Researcher: The target is a CheW-like domain-containing protein from Neptuniibacter: MEPQQVSAQLTSEPEIHTIRHGFMISSYPLMIMENVRAEIVKAPPICSIPSTPEWFAGFINHRGETAPVYDLDRYLQIVDEPKENQEWVLLIDNHPNTVGVLLRQPPNSIVDPVLQTEAVTGFPDVIQQAAGQVYEYASQQWLEVDHHRLFMALKKQF

The starting design is a 64-residue minibinder: MKFFPDASGREDVLFPLYFVRDIYRYYKERGDEEKAEEIEEAAREFLKRNGSDITEEEFEAIFR

The predicted pose of the binder on its target:
């Protein structure tokens, strides 16, 4: 009797999933670049700064780290009521370079998105200039956004 | 009201100062002195509130 082959279990690898951070700004489905640290939190108190645009929400303290927060919905002049009267902050990058984006819709975990080869247009200029690749997920196209380019462009428009 | 969150340590004081310094510089470059002054006043209030050991000379070196 030959020994049983156990190679199927030993050669099976755990399922590997690519999980990306997706978020909605108004009707625009966006996602953070791969390997960028991100965290979602319920919006803590945001301290506004005088004489700054309404699209700069201000600063928060999150676990002892101070981060600026942008309100891209107001930047685009498309502000919907928050779902369930709740706002979130998507915190992007590592301390001390963490920057937040105010969200009025809960963020999305994007699992195993499919890279698309065609560029998309029709995103607002501030987003389009920071665009990376386009992915398909859940019958929707999600635009990858380089947060460094996005935040630098916003900061120059104060 | 409060224009900055409470700071937990020196790094939490310095980062927002550097961030708004860039805004201050943009307003100064455009000649918008009123907005630049309001940003500076907010930064100074933040330092006072947090008991910072940042001196006037250090603030000037950082902020300008």
């Amino acid at each position: 009797m030959e020994p049983q082959q156990v190679s199927a279990q030993l050669t099976s690898e755990p399922e590997i999933h690519t999980i990306r951070h997706g978020f909605m700004i108004s009707s625009y489905p966006l996602m953070i670049m791969e390997n960028v640290r991100a965290e979602i939190v319920k919006a803590p108190p945001i301290c506004s700064i005088p004489s700054t645009p309404e699209w700069f929400a201000g600063f928060i303290n999150h676990r002892g780290e101070t981060a600026p927060v942008y309100d891209l919905d107001r930047y685009l002049q498309i502000v919907d009521e928050p779902k369930e009267n709740q706002e979130w902050v998507l915190l992007i990058d590592n301390h001390p370079n963490t920057v937040g984006v105010l969200l009025r819709q809960p963020p999305n975990s994007i699992v195993d998105p499919v890279l698309q080869t065609e560029a998309v247009t029709g995103f607002p200029d501030v987003i389009q200039q920071a665009a990376g690749q386009v992915y398909e997920y859940a019958s929707q196209q999600w635009l990858e956004v380089d947060h460094h380019r996005l935040f630098m462009a916003l900061k120059k428009q104060f | 009201m409060k224009f900055f969150p409470d700071a937990s340590g020196r790094e939490d004081v310095l980062f927002p100062l550097y961030f708004v310094r860039d805004i201050y510089r943009y307003y100064k470059e455009r000649g918008d002195e009123e907005k630049a002054e309001e940003i500076e006043e907010a930064a100074r209030e933040f330092l006072k509130r947090n008991g910072s050991d940042i001196t006037e000379e250090e603030f000037e070196a950082i902020f300008r």

How does it sit?

Modeller: Every structure and binding effect described here is computed, not measured. The binder's first helix lays F15, P16, F19 and V20 across a largely hydrophobic target surface around F56, F59 and P68, while binder D22 forms a salt bridge with target K155. The opening loop rests against target C47, I49 and P50, and the second helix meets P50 and S51.

Researcher: What does F19Q do?

Modeller: Computed binding goes down. Phenylalanine contacts target F56, F59, P68 and K155, whereas glutamine keeps only F59. A polar amide probably covers this greasy patch poorly.

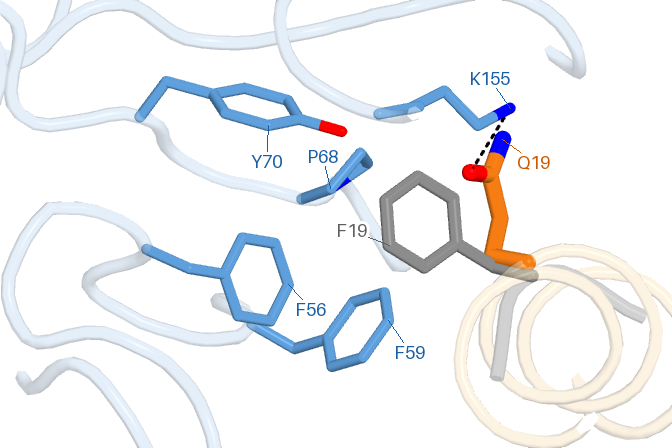
F19Q is shown with the old side chain gray, the new one orange, and target F56, F59, P68, Y70 and K155 blue. Each close-up shows one of several predicted models, with close polar atoms joined by dashes; a bond that most other predictions lack is treated as absent in the text.

Researcher: And E11Y, in the first helix?

Modeller: It underperforms the starting design in silico. Glutamate only grazes target H95, while tyrosine lies against H95 and P96. Binder P5 loses target N61, but the loop gains other contacts, so the cause is unclear.

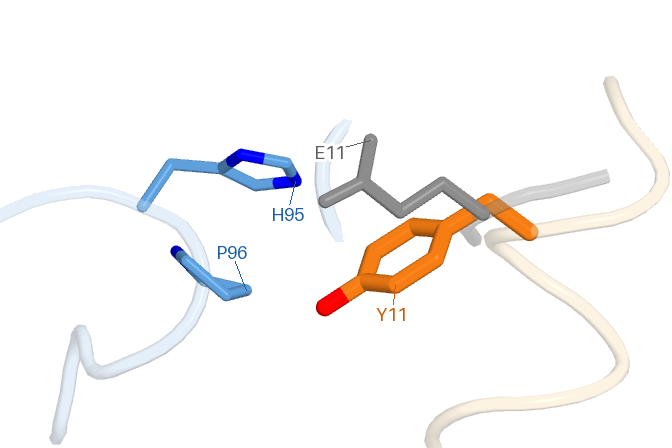
E11Y appears beside target H95 and P96.

Researcher: What about A42Y, in the second helix?

Modeller: That mutation is predicted to be damaging. Tyrosine keeps alanine's contact with target P50 and adds I49, but binder F3 loses P50, and F4 loses I49 and F59. The larger ring may crowd out the loop.

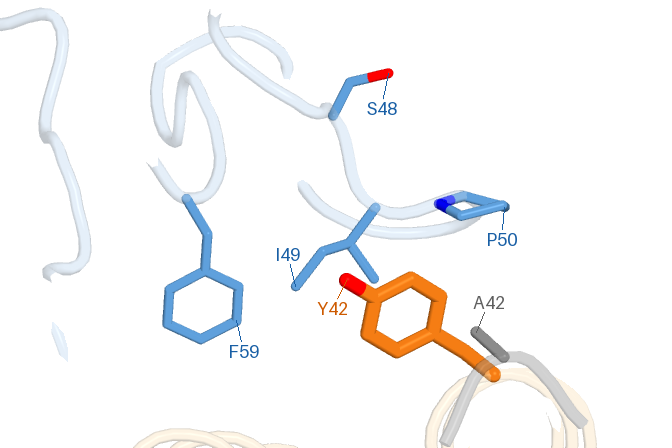
A42Y is drawn with target S48, I49, P50 and F59.

Researcher: How does E11T fare?

Modeller: Computed binding is about unchanged, so the starting design remains the current lead. Threonine, like glutamate, merely brushes target H95.

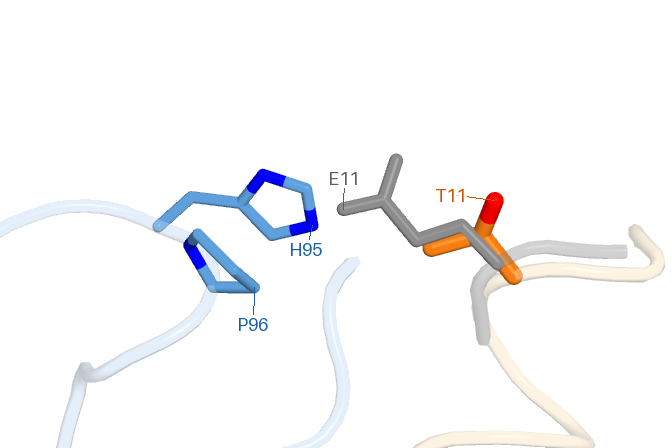
E11T is shown near target H95 and P96.

Researcher: What happens with G9T, in the opening loop?

Modeller: It outperforms the start in silico and becomes the current lead. Neither residue touches the target consistently, though binder F3 gains target I49. Threonine may restrict a loop that glycine leaves flexible.

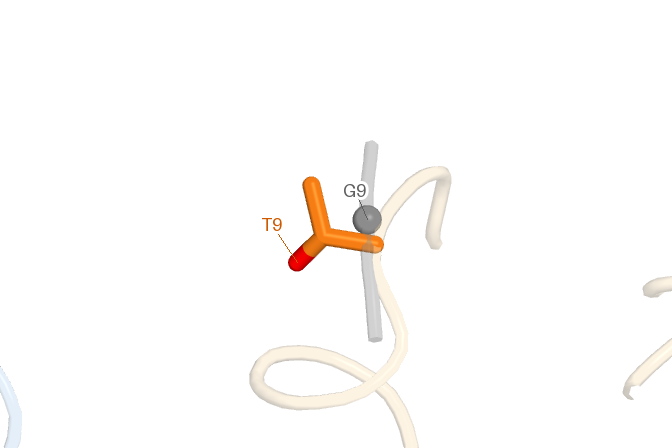
G9T is shown with no target residue close enough to draw.

Researcher: And V20L, in the first helix?

Modeller: Computed binding goes up, and the current lead now carries both mutations. Valine touches target F59, yet leucine has no stable partner. The binder shifts: F4 gains target C47 and I60, and F15 gains F59, while the loop gives up I49 and P50. The benefit plausibly comes from this reseating.

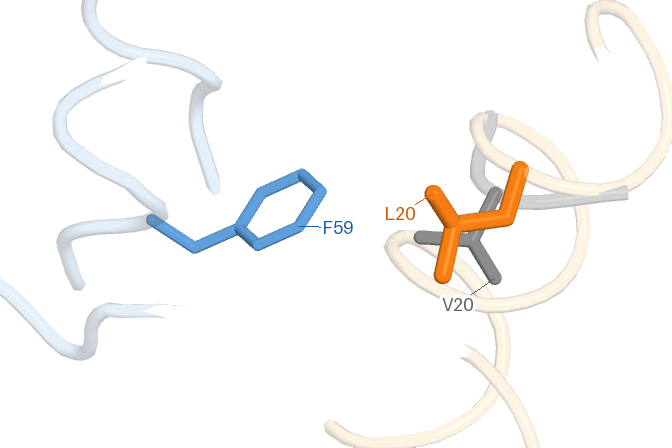
V20L appears with target F59.

Researcher: What does F15M do?

Modeller: It is predicted to be tolerated, without displacing the lead. The ring spans target F59, T66, A67 and P68, while methionine retains only T66. Binder F19 gains target Y70, which may compensate.

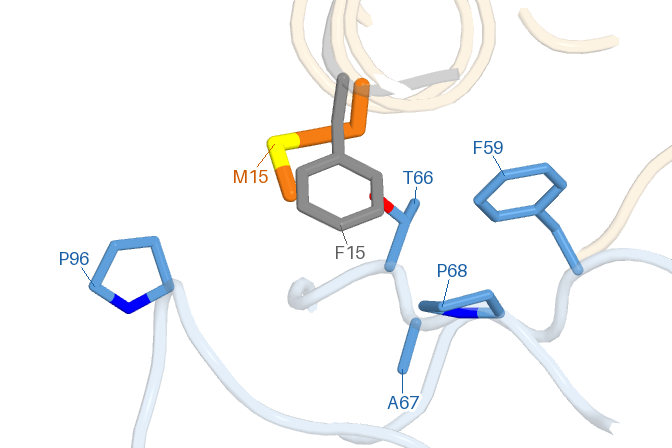
F15M is drawn with target F59, T66, A67, P68 and P96.

Researcher: How about K35M, in the second helix?

Modeller: This candidate roughly matches the lead in silico. Lysine lies against target F158 and hydrogen-bonds to its backbone, whereas methionine hardly reaches it, so that bond appears dispensable.

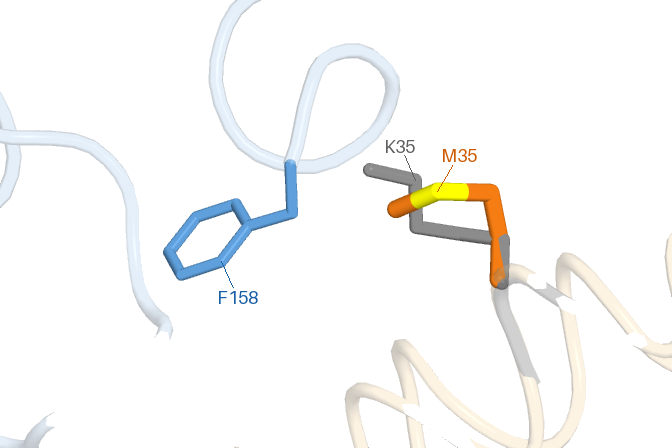
K35M is shown beside target F158.

Researcher: And F19V?

Modeller: It is expected to be a weaker binder. Valine keeps target F56, F59 and P68 but loses K155 and F158. The binder also moves, and its F15 leaves target F59 and T66. Hydrophobicity without the ring's reach seems insufficient.

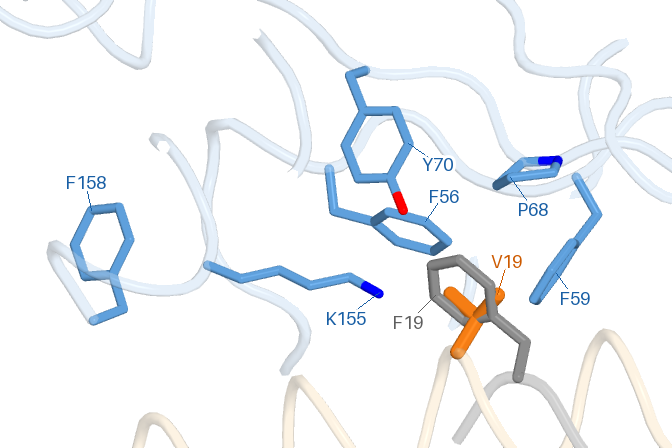
F19V appears among target F56, F59, P68, Y70, K155 and F158.

Researcher: What does F19Q do in the current lead?

Modeller: Computed binding goes down sharply. Glutamine holds target F59 and P68 but loses F56, K155 and F158, and binder F15 comes off F59 and P68. Together with valine, this suggests the site needs a large nonpolar side chain.

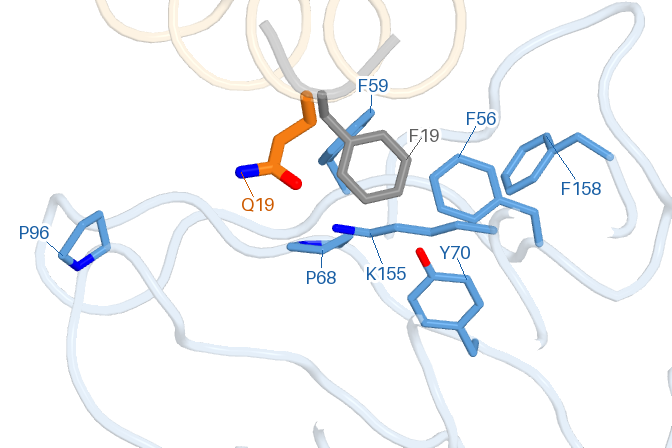
F19Q is drawn with target F56, F59, P68, Y70, P96, K155 and F158.

Researcher: What about D12S+Y26M, both in the first helix?

Modeller: The pair is predicted to be advantageous and joins the current lead. Aspartate only skims target N61, G64 and T66, whereas serine makes a backbone hydrogen bond with T66. Methionine keeps tyrosine's contact with target K156 and adds F158. Binder L20 also gains target I49 and F59, though the second helix sheds some contacts. A smaller residue may allow closer approach, and a flexible one may fit around F158, but neither mutation can be credited alone.

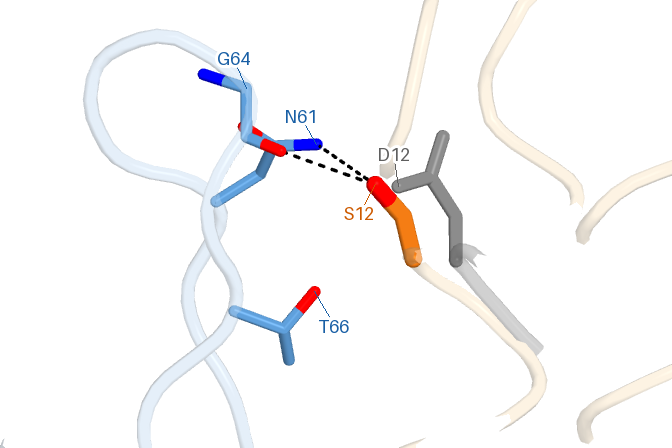
D12S is shown with target N61, G64 and T66.

Researcher: How does S8V fare?

Modeller: Computed binding holds level, so the lead stays. Neither residue at this loop position engages the target steadily.

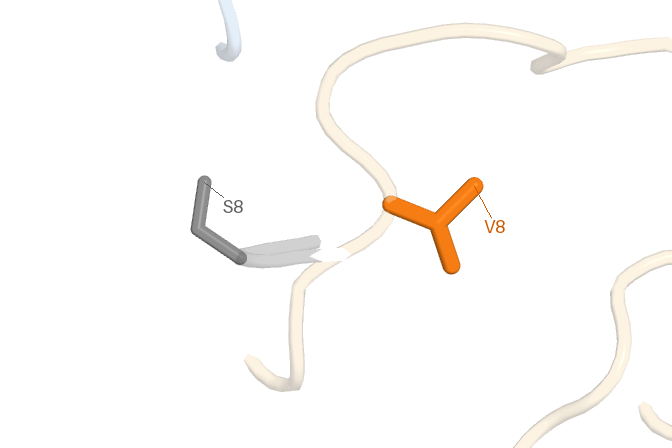
S8V is shown with the old binder overlaid on the new pose and no target residue near enough to draw.

Researcher: And F15W+I23Y, in the first helix?

Modeller: This candidate is expected to be a much weaker binder. In the lead, F15 covers target F59, T66, A67 and P68, and I23 meets K155 and F158. The mutant cannot be placed reliably, so its contacts are unknown. Excess bulk is a possible cause, at either position or both.

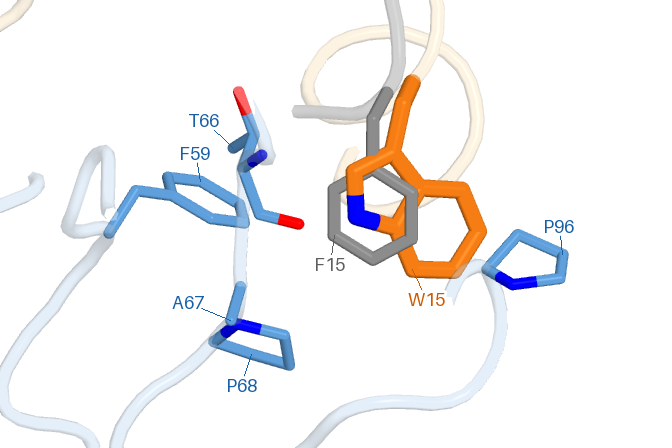
F15W is drawn with target F59, T66, A67, P68 and P96.

Researcher: What happens with F3W+S8V?

Modeller: The pair is predicted to be tolerated but is not kept. Binder F3 rests on target P45, I46 and C47, while tryptophan finds no lasting contact and position 8 still has none. Binder R49 also loses its hydrogen bond to target S48, suggesting this edge is forgiving.

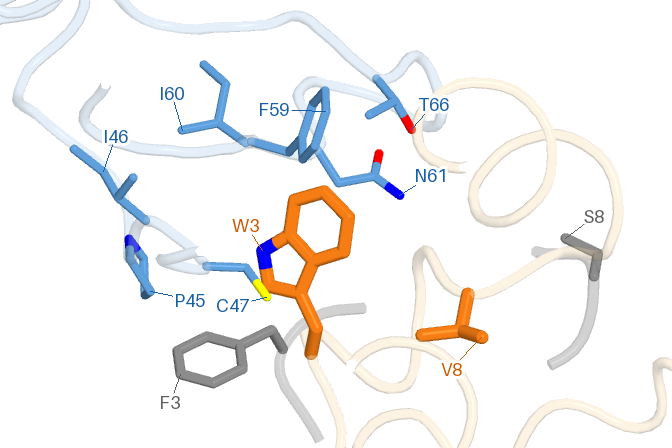
F3W+S8V appears with target P45, I46, C47, F59, I60, N61 and T66.

Researcher: What about I39G, in the second helix?

Modeller: It performs much like the lead in silico. Isoleucine's faint contact with target S51 and T52 disappears, as does binder Y27's hydrogen bond to target F158, apparently at little cost.

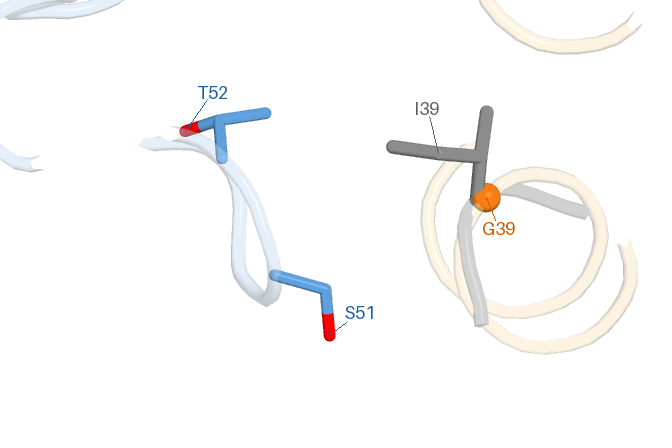
I39G is shown near target S51 and T52.

Researcher: And A7P?

Modeller: Computed binding hardly moves. Neither alanine nor proline has a regular target partner, and any stiffening of the loop brings no evident benefit.

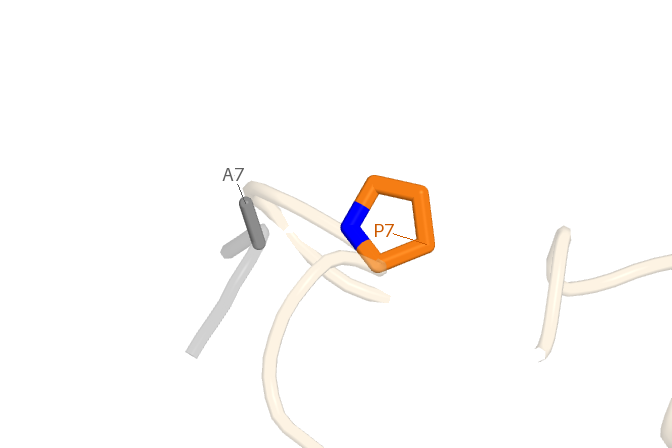
A7P is shown with the old binder superimposed on the new pose and no target residue within drawing range.

Researcher: What does P5D do?

Modeller: It is predicted to be neutral. This loop proline touches the target in the starting design but no longer does so steadily in the lead, and neither does aspartate.

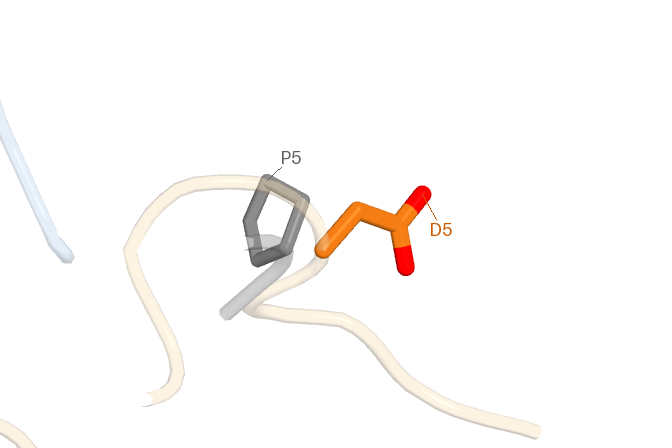
P5D appears with no target residue close enough to include.

Researcher: How about A7P+E11D?

Modeller: Expected binding is about the same, and the lead stands. Position 7 stays free of the target. Aspartate hydrogen-bonds to target H95 where glutamate has no steady contact, but such a bond may simply replace one to water.

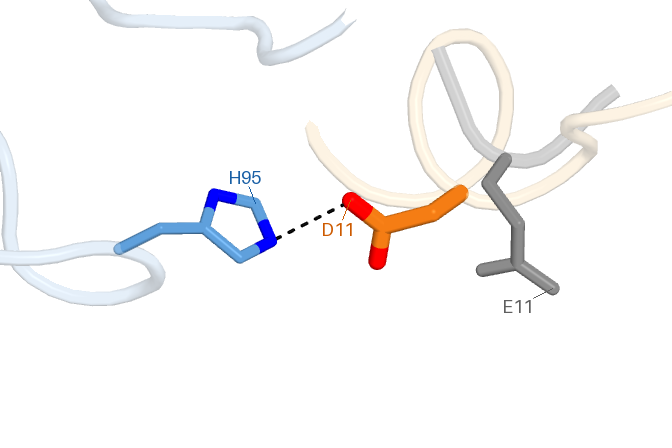
E11D is drawn beside target H95.

Researcher: Which design comes out best overall?

Modeller: The one carrying G9T+D12S+V20L+Y26M, which far outperforms the start in silico and has a confidently predicted interface: MKFFPDASTRESVLFPLYFLRDIYRMYKERGDEEKAEEIEEAAREFLKRNGSDITEEEFEAIFR

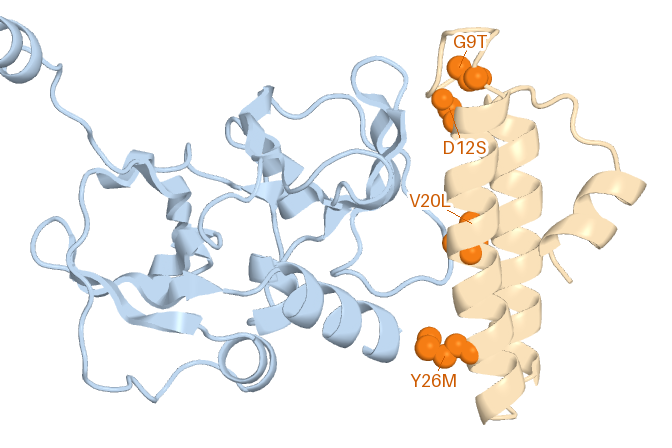
The final complex shows the target pale blue and the binder pale orange, with side chains that differ from the start as orange spheres.

Researcher: So what does this target want from a binder?

Modeller: The predictions favor a hydrophobic helix face over target F56, F59, P68 and F158. Binder F19 is the clearest anchor, with its aromatic ring preferred to a smaller or polar side chain. F4, F15, P16, L20 and I23 extend the nonpolar surface, though position 15 also accepts methionine.

Around that core, they favor threonine at binder position 9, leucine at 20, and small polar S12 together with flexible nonpolar M26. At the rim, binder D22 pairs with target K155, and R30 hydrogen-bonds to the backbone of target K156 and F158, although no mutation tests either.

They argue against tyrosine at 11 or 42, at least in the starting design, and against enlarging 15 and 23 together. The substitutions at 3, 5, 7, 8, 35 and 39 change computed binding little, and an added contact at the edge is no guarantee of a predicted gain.